# Improving a Minibinder for a Phage Connector Protein, One Mutant at a Time

The target is a phage gp6-like head-tail connector protein.

Target sequence: MIKVLIATSEELCKDVLRVDELVDTPLIRSAMLYAVAYLFEHREEANHHDLKETLYHLLGGLRKEVF

Starting binder sequence: SEDEIELQVIVIIVSQDPNVVEELAKYLKKRAKKASKKEKKIIKKVAKHFIKLLKKAIKVDKKNKKKLKKILKLYKKLIKKAN

Computed backbone of the complex, before any changes:
């Protein structure tokens, strides 16, 4: 189960940052840790909109612009 | 239960790399200075979550207890600053 939570968290962070691979930085590690813990606590919920919104704001300074 | 064991693993990961959690607190403190009302709400949500994890880590990690308590204080101050 923890491996699935890690994989899901990684894909969410990639989606929020609009990158193919995550850079190993303290901020991204922190975001991963937050996401894994959140998904574990909320794994029975179908909707993770709150998590994605939180990651979106947490990682906003690193996000590449898409236009 | 397997779910409680996995939660303990997540708490232990926080204990093994507490510098990462400390650096996030410092980063969020800088952002709180210029944060909108909505961003402050997000910062508080993240801080409250790590406060829960840090409290659990302090109970199980006697080796890093002093450092984890320092980081816990940083997150508590962060919540006050984001108000």
């Amino acid at each position: 189960m923890i491996k699935v939570l890690i994989a899901t968290s990684e894909e969410l962070c990639k989606d929020v940052l609009r990158v193919d691979e995550l850079v190993d930085t303290p901020l991204i590690r922190s975001a991963m840790l937050y996401a894994v813990a959140y998904l574990f606590e909320h794994r029975e919920e179908a909707n993770h909109h709150d998590l994605k919104e939180t990651l979106y704001h947490l990682l906003g300074g690193l996000r590449k612009e898409v236009f | 239960s397997e779910d409680e064991i996995e939660l303990q693993v997540i708490v232990i990961i926080v204990s093994q790399d507490p510098n990462v959690v400390e650096e996030l607190a410092k980063y969020l403190k800088k952002r709180a200075k210029k944060a909108s009302k909505k961003e402050k709400k997000i910062i508080k949500k993240v801080a409250k979550h790590f406060i829960k994890l840090l409290k659990k880590a302090i109970k199980v990690d006697k080796k890093n207890k002093k450092k984890l308590k320092k980081i816990l204080k940083l997150y508590k101050k962060l919540i006050k600053k984001a108000n």

Both the structures and the binding outcomes below are computed: each outcome is judged from the predicted interface, and nothing here has been measured.

1. The first mutant is E6Y/V20D. In the starting binder, Glu6 on helix 1 touches the target's Met1 and Phe40. Val20, at the start of helix 2, lies against target Arg29 and Ser30, and its backbone hydrogen-bonds to Ser30. Probably, E6Y/V20D leaves the binder binding the target just as tightly, so the starting binder remains the running best. In the model, Tyr6 reaches target Ile2, Leu5 and Phe40 and hydrogen-bonds to the backbone of Val36, while Asp20 forms a salt bridge with Arg29. However, binder Asp17 loses its own salt bridge with Arg29, and Ile10 loses contacts too, so gains and losses may cancel.

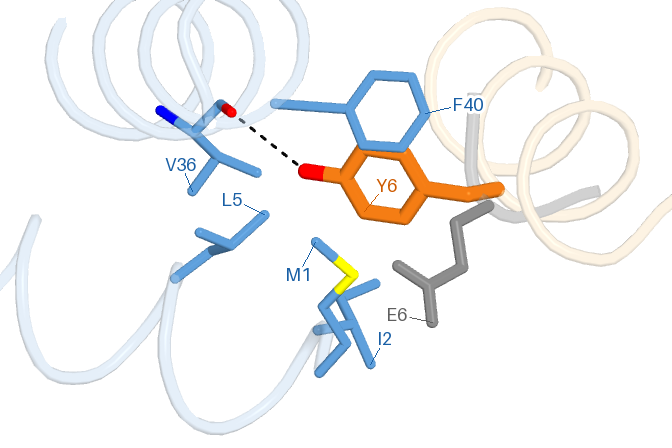
Close-up of E6Y with target residues Met1, Ile2, Leu5, Val36 and Phe40; the old side chain is gray, the new one orange and the target blue. Each close-up shows one of several predicted models, with close polar atoms joined by dashes; a bond that most other predictions lack is treated as absent in the text.

2. The next mutant, V14T/F50A, changes two hydrophobic residues. Val14 on helix 1 touches target Leu33, and Phe50 on helix 3 covers Leu33 and Tyr34. Binding to the target is what is examined for the V14T/F50A variant, and the predicted result is a loss relative to the running best, which stays unchanged. The modelled complex is too uncertain to read new contacts from. A likely reason is lost hydrophobic surface, since threonine is more polar than valine and alanine far smaller than phenylalanine, but the two mutations cannot be separated.

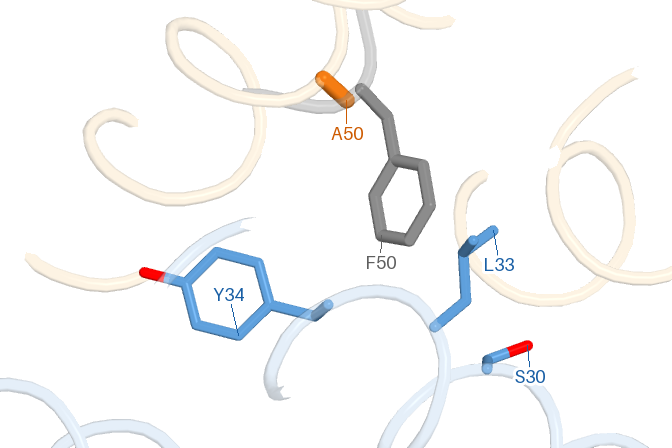
Close-up of F50A with target residues Ser30, Leu33 and Tyr34.

3. N19G/V20A alters the start of helix 2. Asn19 has no steady contact with the target; Val20 touches target Arg29 and Ser30 and makes its backbone hydrogen bond to Ser30. The binder is changed by N19G/V20A. What follows for binding, by prediction, is enhancement, and both mutations are carried forward. Ala20 keeps the backbone bond to Ser30 and now meets target Pro26. The backbone of neighboring Val21 also bonds to Ser30, and Leu24 gains target Leu27. The smaller side chain at position 20 may allow a closer approach, though the share owed to Gly19 is unknown.

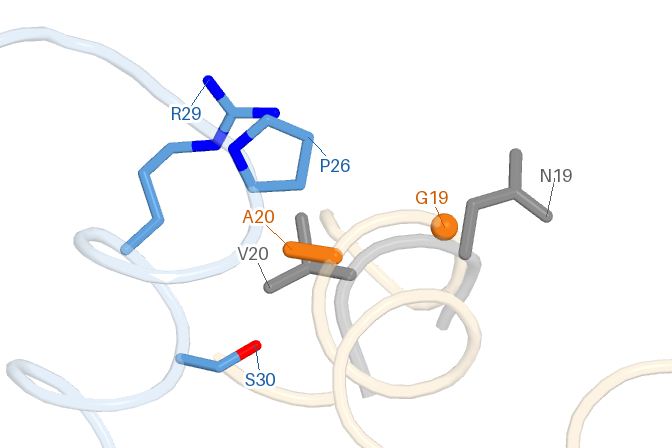
Close-up of N19G and V20A with target residues Pro26, Arg29 and Ser30.

4. K45A/L53I falls on helix 3. In the running best, Lys45 forms a salt bridge with target Asp50 and a hydrogen bond to Thr54, while Leu53 rests on target Ala37. Engagement of the target by the K45A/L53I variant is predicted to wane sharply, and the running best stands. No reliable set of contacts emerges from the model. Alanine has neither the charge nor the length to replace lysine's polar contacts, which probably contributes; the effect of Ile53 cannot be isolated.

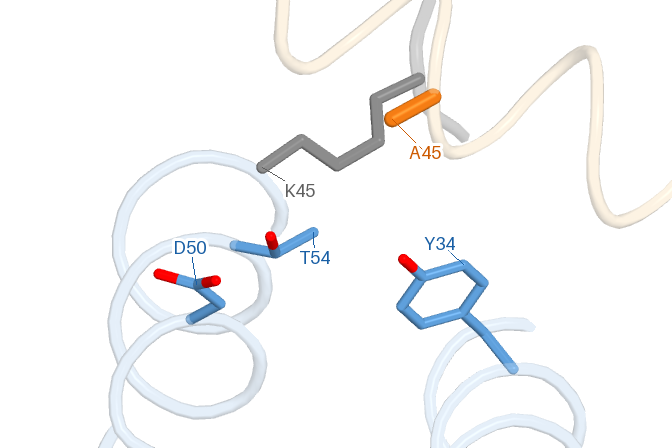
Close-up of K45A with target residues Tyr34, Asp50 and Thr54.

5. L7R/K38H places one mutation on helix 1 and one on helix 3. Leu7 touches target Phe40, and Lys38 lies against target His57. Probably, L7R/K38H leaves the binder binding the target just as tightly, and neither mutation is kept. Arg7 still touches Phe40 and adds a salt bridge with target Glu41, while His38 adds a hydrogen bond to His57. Meanwhile, binder Lys52 loses its salt bridge with that same Glu41. One positive charge seems to have taken over another's partner, which may explain the lack of net change.

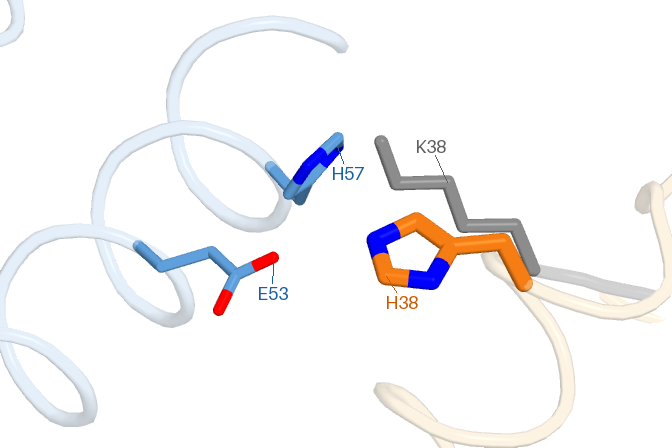
Close-up of K38H with target residues Glu53 and His57.

6. V9F/F50I enlarges one side chain and reshapes another. Val9 on helix 1 makes only marginal contact with target Ile2; Phe50 on helix 3 covers target Leu33 and Tyr34. Binding to the target is what is examined for the V9F/F50I variant, and the predicted result is a large loss relative to the running best, which is retained. The modelled pose is again too unsure to supply contacts. Isoleucine is hydrophobic but lacks phenylalanine's aromatic ring, which may matter beside Tyr34, yet the bulk of Phe9 could be equally to blame.

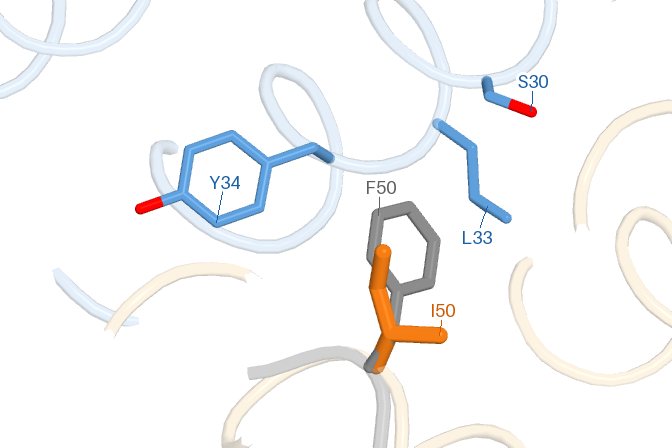
Close-up of F50I with target residues Ser30, Leu33 and Tyr34.

7. I13L/H49L introduces two leucines. Ile13 on helix 1 touches target Leu33, and His49 on helix 3 lies against target Tyr34, Ala37 and Tyr38. The binder is changed by I13L/H49L. What follows for binding, by prediction, is strong enhancement, and the mutant becomes the running best. Leu49 meets the same three target residues as His49, while Leu13 makes only slight contact with Leu33. Some contacts are even lost, including the backbone bonds from Ala20 and Val21 to Ser30. A plausible reason for the gain is that leucine, being nonpolar, suits this largely hydrophobic patch better than histidine, but the pair was tested together.

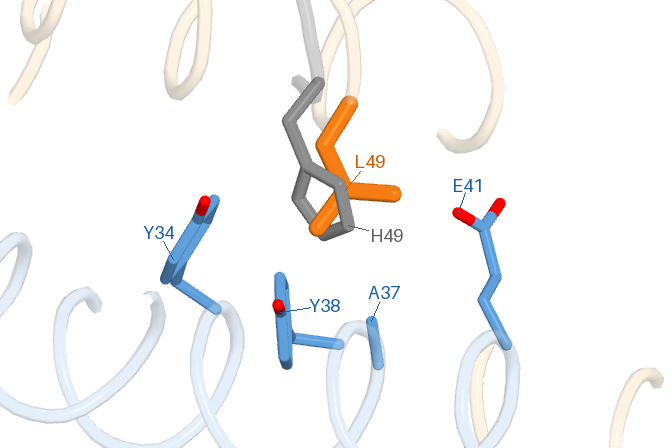
Close-up of H49L with target residues Tyr34, Ala37, Tyr38 and Glu41.

8. E6F/K45R revisits two positions. Glu6 now touches target Met1, Ile2 and Phe40 and hydrogen-bonds to the backbone of Ile2; Lys45 holds its salt bridge with target Asp50. Engagement of the target by the E6F/K45R variant is predicted to wane, so both mutations are dropped. Phe6 touches Ile2, Leu5, Val36 and Phe40 but cannot replace glutamate's hydrogen bond. Arg45 contacts Asp50 and Thr54 and forms a salt bridge with Glu53. With so many contacts gained, the contact list does not explain the loss.

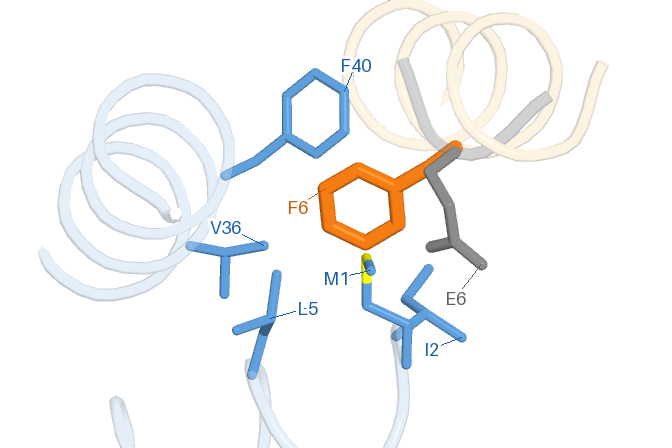
Close-up of E6F with target residues Met1, Ile2, Leu5, Val36 and Phe40.

9. D17G/L24P affects the loop after helix 1 and the body of helix 2. Asp17 forms a salt bridge with target Arg29, and Leu24 touches target Leu27 and Ser30. Probably, D17G/L24P leaves the binder binding the target far less tightly, and the running best is unchanged. No dependable contacts can be read from the model. Glycine removes the charge that pairs with Arg29, and proline tends to disrupt helices, so either mutation could be responsible.

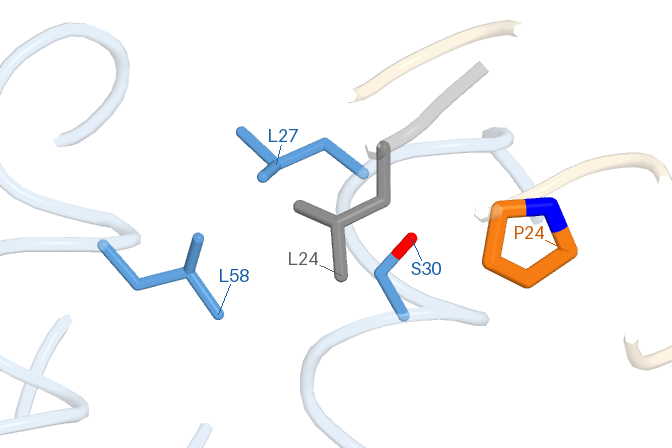
Close-up of L24P with target residues Leu27, Ser30 and Leu58.

10. L7V/I10W changes neighboring contacts on helix 1. Leu7 touches target Phe40, while Ile10 meets target Ile2, Val36, Ala37 and Phe40. Binding to the target is what is examined for the L7V/I10W variant, and the predicted result is a large loss relative to the running best, which is kept. Val7 has no steady contact. Trp10 holds Ala37 and Phe40 and gains Glu41, but gives up Ile2 and Val36. Tryptophan's size may be a poor match for the space isoleucine fills, with the shorter Val7 perhaps adding to the damage.

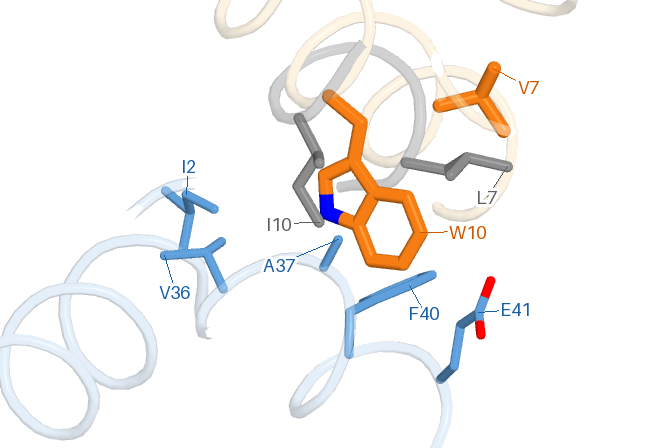
Close-up of L7V and I10W with target residues Ile2, Val36, Ala37, Phe40 and Glu41.

11. V9E/K52R pairs a new negative charge with a swap of positive ones. Val9 on helix 1 touches target Ile2; Lys52 on helix 3 forms a salt bridge with target Glu41. The binder is changed by V9E/K52R. What follows for binding, by prediction, is enhancement, and both mutations are carried forward. Glu9 still touches Ile2, and Arg52 keeps the salt bridge with Glu41. Elsewhere, Asp3 gains Phe40 and Lys45 gains a closer contact with Thr54, while Ile10 loses Ile2. These modest shifts do not clearly account for the gain.

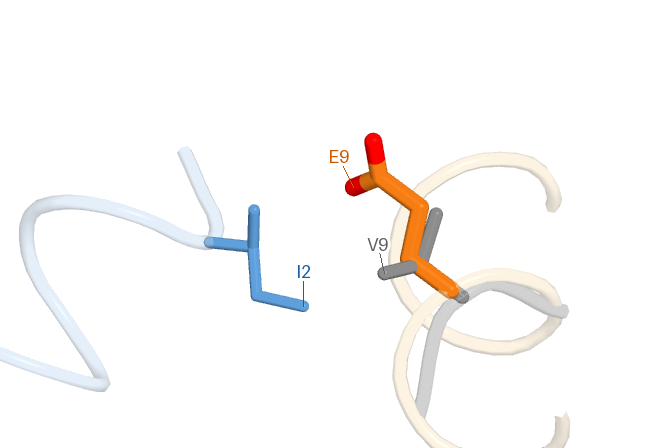
Close-up of V9E with target residue Ile2.

12. V14E/Y27I alters helices 1 and 2. Val14 touches target Leu33, and Tyr27 touches target Leu27. Engagement of the target by the V14E/Y27I variant is predicted to wane, and the running best stays. Glu14 forms a salt bridge with target Arg29 while still touching Leu33, but Ile27 makes only faint contact with Leu27. Glu6 also loses its hydrogen bonds to the backbones of Met1 and Ile2. The new salt bridge evidently does not compensate, perhaps because a charge sits poorly beside Leu33.

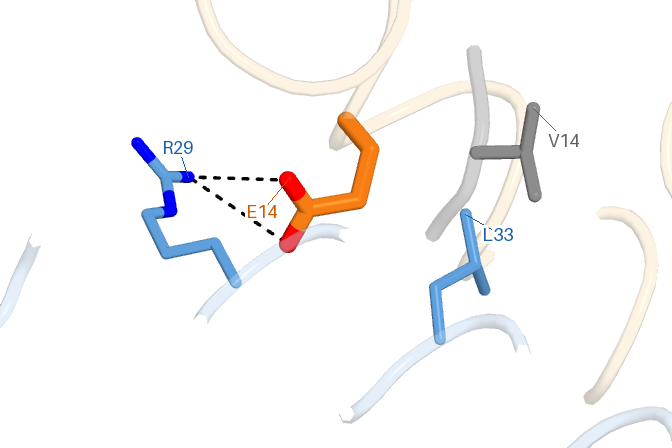
Close-up of V14E with target residues Arg29 and Leu33.

13. E23Q/K45R tests two polar positions. Glu23 on helix 2 touches target Pro26; Lys45 hydrogen-bonds to target Thr54 and rests against it. Probably, E23Q/K45R leaves the binder binding the target just as tightly, so neither mutation is adopted. Gln23 still touches Pro26. Arg45 keeps the bond to Thr54, touches Asp50 and forms a salt bridge with Glu53. Arginine preserves lysine's positive charge, which may be why this pair is tolerated.

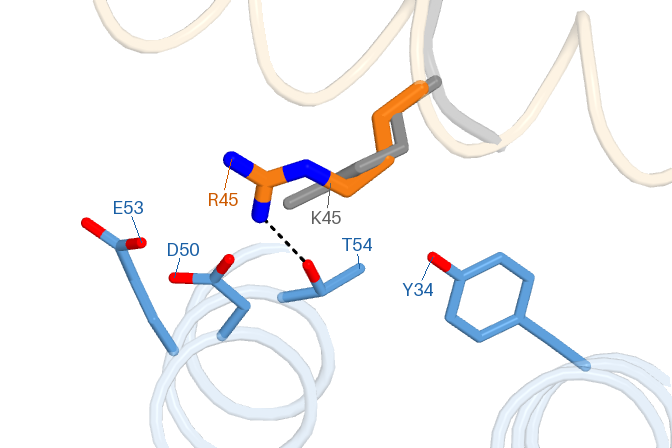
Close-up of K45R with target residues Tyr34, Asp50, Glu53 and Thr54.

14. I10L/K45V alters a hydrophobic contact and a polar one. Ile10 touches target Val36, Ala37 and Phe40, and Lys45 binds target Thr54. Binding to the target is what is examined for the I10L/K45V variant, and the predicted result is a large loss relative to the running best, which remains in place. Leu10 meets the same three residues as Ile10. Val45 loses Thr54 and only grazes Tyr34, as expected for a side chain with no charge or hydrogen-bonding group. That loss probably matters, but Leu10 may also contribute.

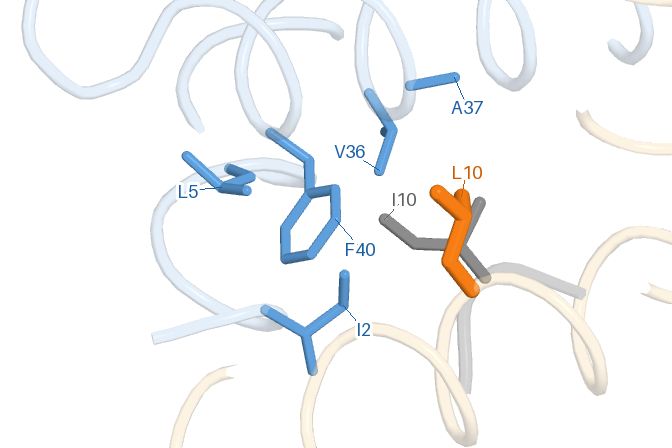
Close-up of I10L with target residues Ile2, Leu5, Val36, Ala37 and Phe40.

15. E4R/K41R changes Glu4 on helix 1 and Lys41 on helix 3, neither of which has a steady contact with the target. The binder is changed by E4R/K41R. What follows for binding, by prediction, is no net effect, and the running best is kept. Arg4 and Arg41 make no steady contact either, which fits the unchanged outcome.

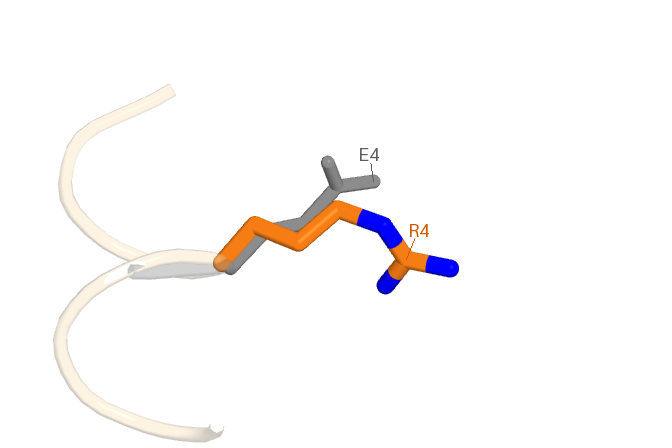
Close-up of E4R, with no target residue close enough to be drawn.

16. K45W/L49N replaces two contact residues on helix 3. Lys45 binds target Thr54, and Leu49 covers target Tyr34, Ala37 and Tyr38. Engagement of the target by the K45W/L49N variant is predicted to wane sharply, and both mutations are dropped. Trp45 hydrogen-bonds to Tyr34 but leaves Thr54, while Asn49 keeps only Tyr34. Leu53 also loses Ala37. Polar asparagine is probably a weak substitute for leucine on this hydrophobic patch, though Trp45 may share the blame.

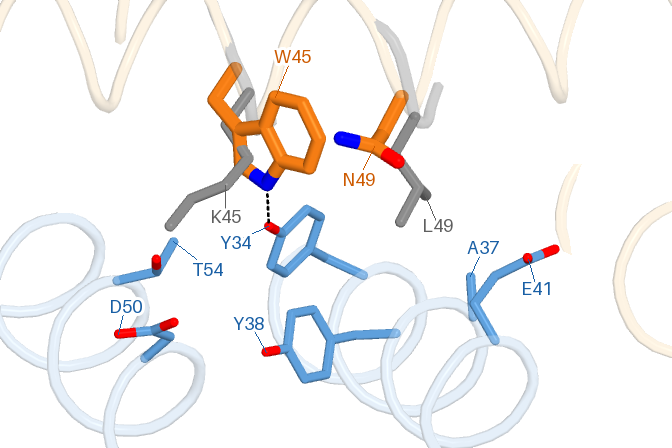
Close-up of K45W and L49N with target residues Tyr34, Ala37, Tyr38, Glu41, Asp50 and Thr54.

17. K45Y/F50Y brings two tyrosines to helix 3. Lys45 binds target Thr54, and Phe50 covers target Leu33 and Tyr34. Probably, K45Y/F50Y leaves the binder binding the target less tightly, and the running best holds. Tyr45 loses Thr54 and hardly meets Tyr34. Tyr50 hydrogen-bonds to the backbones of Ser30 and Tyr34 but loses Leu33. The new bonds do not offset the losses, perhaps because tyrosine's hydroxyl is less at home near Leu33; the loss of lysine's charge is another candidate.

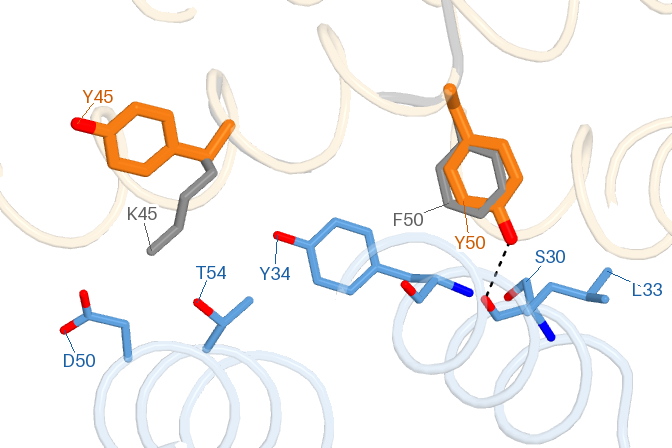
Close-up of K45Y and F50Y with target residues Ser30, Leu33, Tyr34, Asp50 and Thr54.

18. I10L/E23G combines helix 1 and helix 2 mutations. Ile10 touches target Val36, Ala37 and Phe40; Glu23 touches target Pro26. Binding to the target is what is examined for the I10L/E23G variant, and the predicted result is a large loss relative to the running best, which is unchanged. Leu10 again keeps all three contacts, whereas Gly23, with no side chain, loses Pro26. Lys45 also loses its hydrogen bond to Thr54. The lost contact at position 23 may contribute, but it seems small for so large a drop.

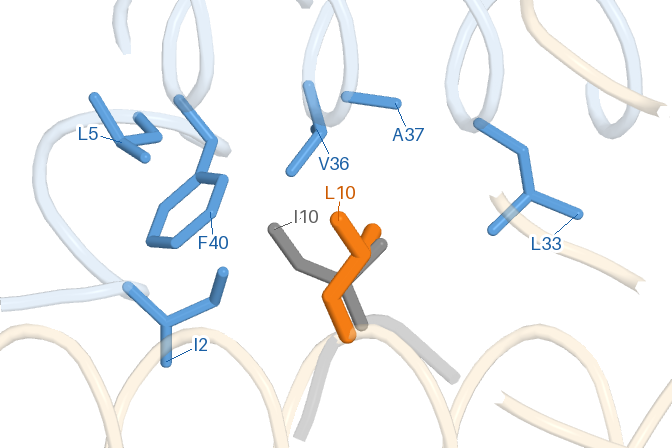
Close-up of I10L with target residues Ile2, Leu5, Leu33, Val36, Ala37 and Phe40.

19. D3Y/I10V changes two helix 1 residues. Asp3 touches target Phe40 and forms a salt bridge with target Arg43; Ile10 touches target Val36, Ala37 and Phe40. The binder is changed by D3Y/I10V. What follows for binding, by prediction, is impairment, so neither mutation is kept. Tyr3 touches Phe40 and Arg43 but has no charge for the salt bridge. Val10, smaller than isoleucine, loses Val36. Either change could plausibly weaken the interface.

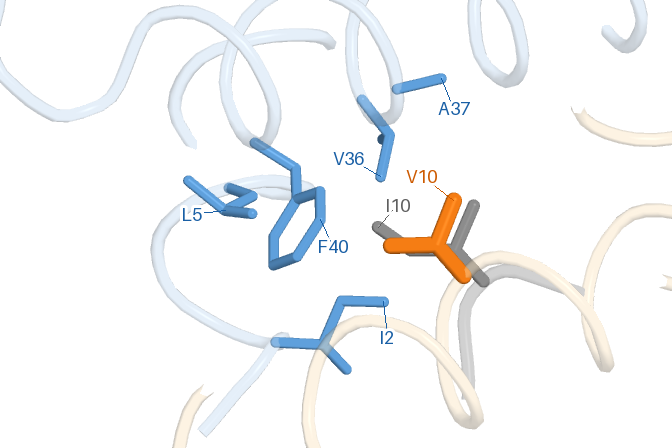
Close-up of I10V with target residues Ile2, Leu5, Val36, Ala37 and Phe40.

The overall best is therefore the V9E/K52R mutant, which also carries N19G/V20A and I13L/H49L. It is predicted to bind far more tightly than the starting binder.

Final binder sequence: SEDEIELQEIVILVSQDPGAVEELAKYLKKRAKKASKKEKKIIKKVAKLFIRLLKKAIKVDKKNKKKLKKILKLYKKLIKKAN

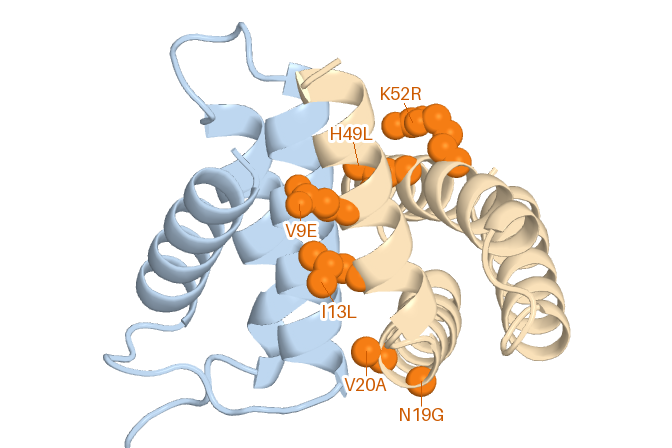
The whole final complex, with the target pale blue, the binder pale orange, and the side chains that differ from the start shown as orange spheres.

**What this target wants from a binder**

The predictions favor a hydrophobic core flanked by charges. On helix 1, position 10 faces target Val36, Ala37 and Phe40 and favors isoleucine: mutants with tryptophan, leucine or valine there all fare worse, though each carries a second mutation. On helix 3, leucine at 49 suits Tyr34, Ala37 and Tyr38, and phenylalanine at 50 suits Leu33 and Tyr34. Valine at 14 also looks worth keeping beside Leu33. At position 20, small alanine appears in a better mutant, while aspartate appears in a neutral one.

Around this core, position 45 favors a long, positively charged side chain near Asp50, Glu53 and Thr54. Lysine is the safest choice; arginine appears in one neutral mutant and one worse one, and every mutant with an uncharged residue there loses ground. Arginine at 52 pairs with Glu41, and aspartates at 3 and 17 pair with Arg43 and Arg29.

The predictions advise against shrinking or adding polarity to the hydrophobic contacts, removing the charge at 45, or placing proline in helix 2. Because every mutant combines two mutations, these lessons remain inferences about each position rather than isolated effects.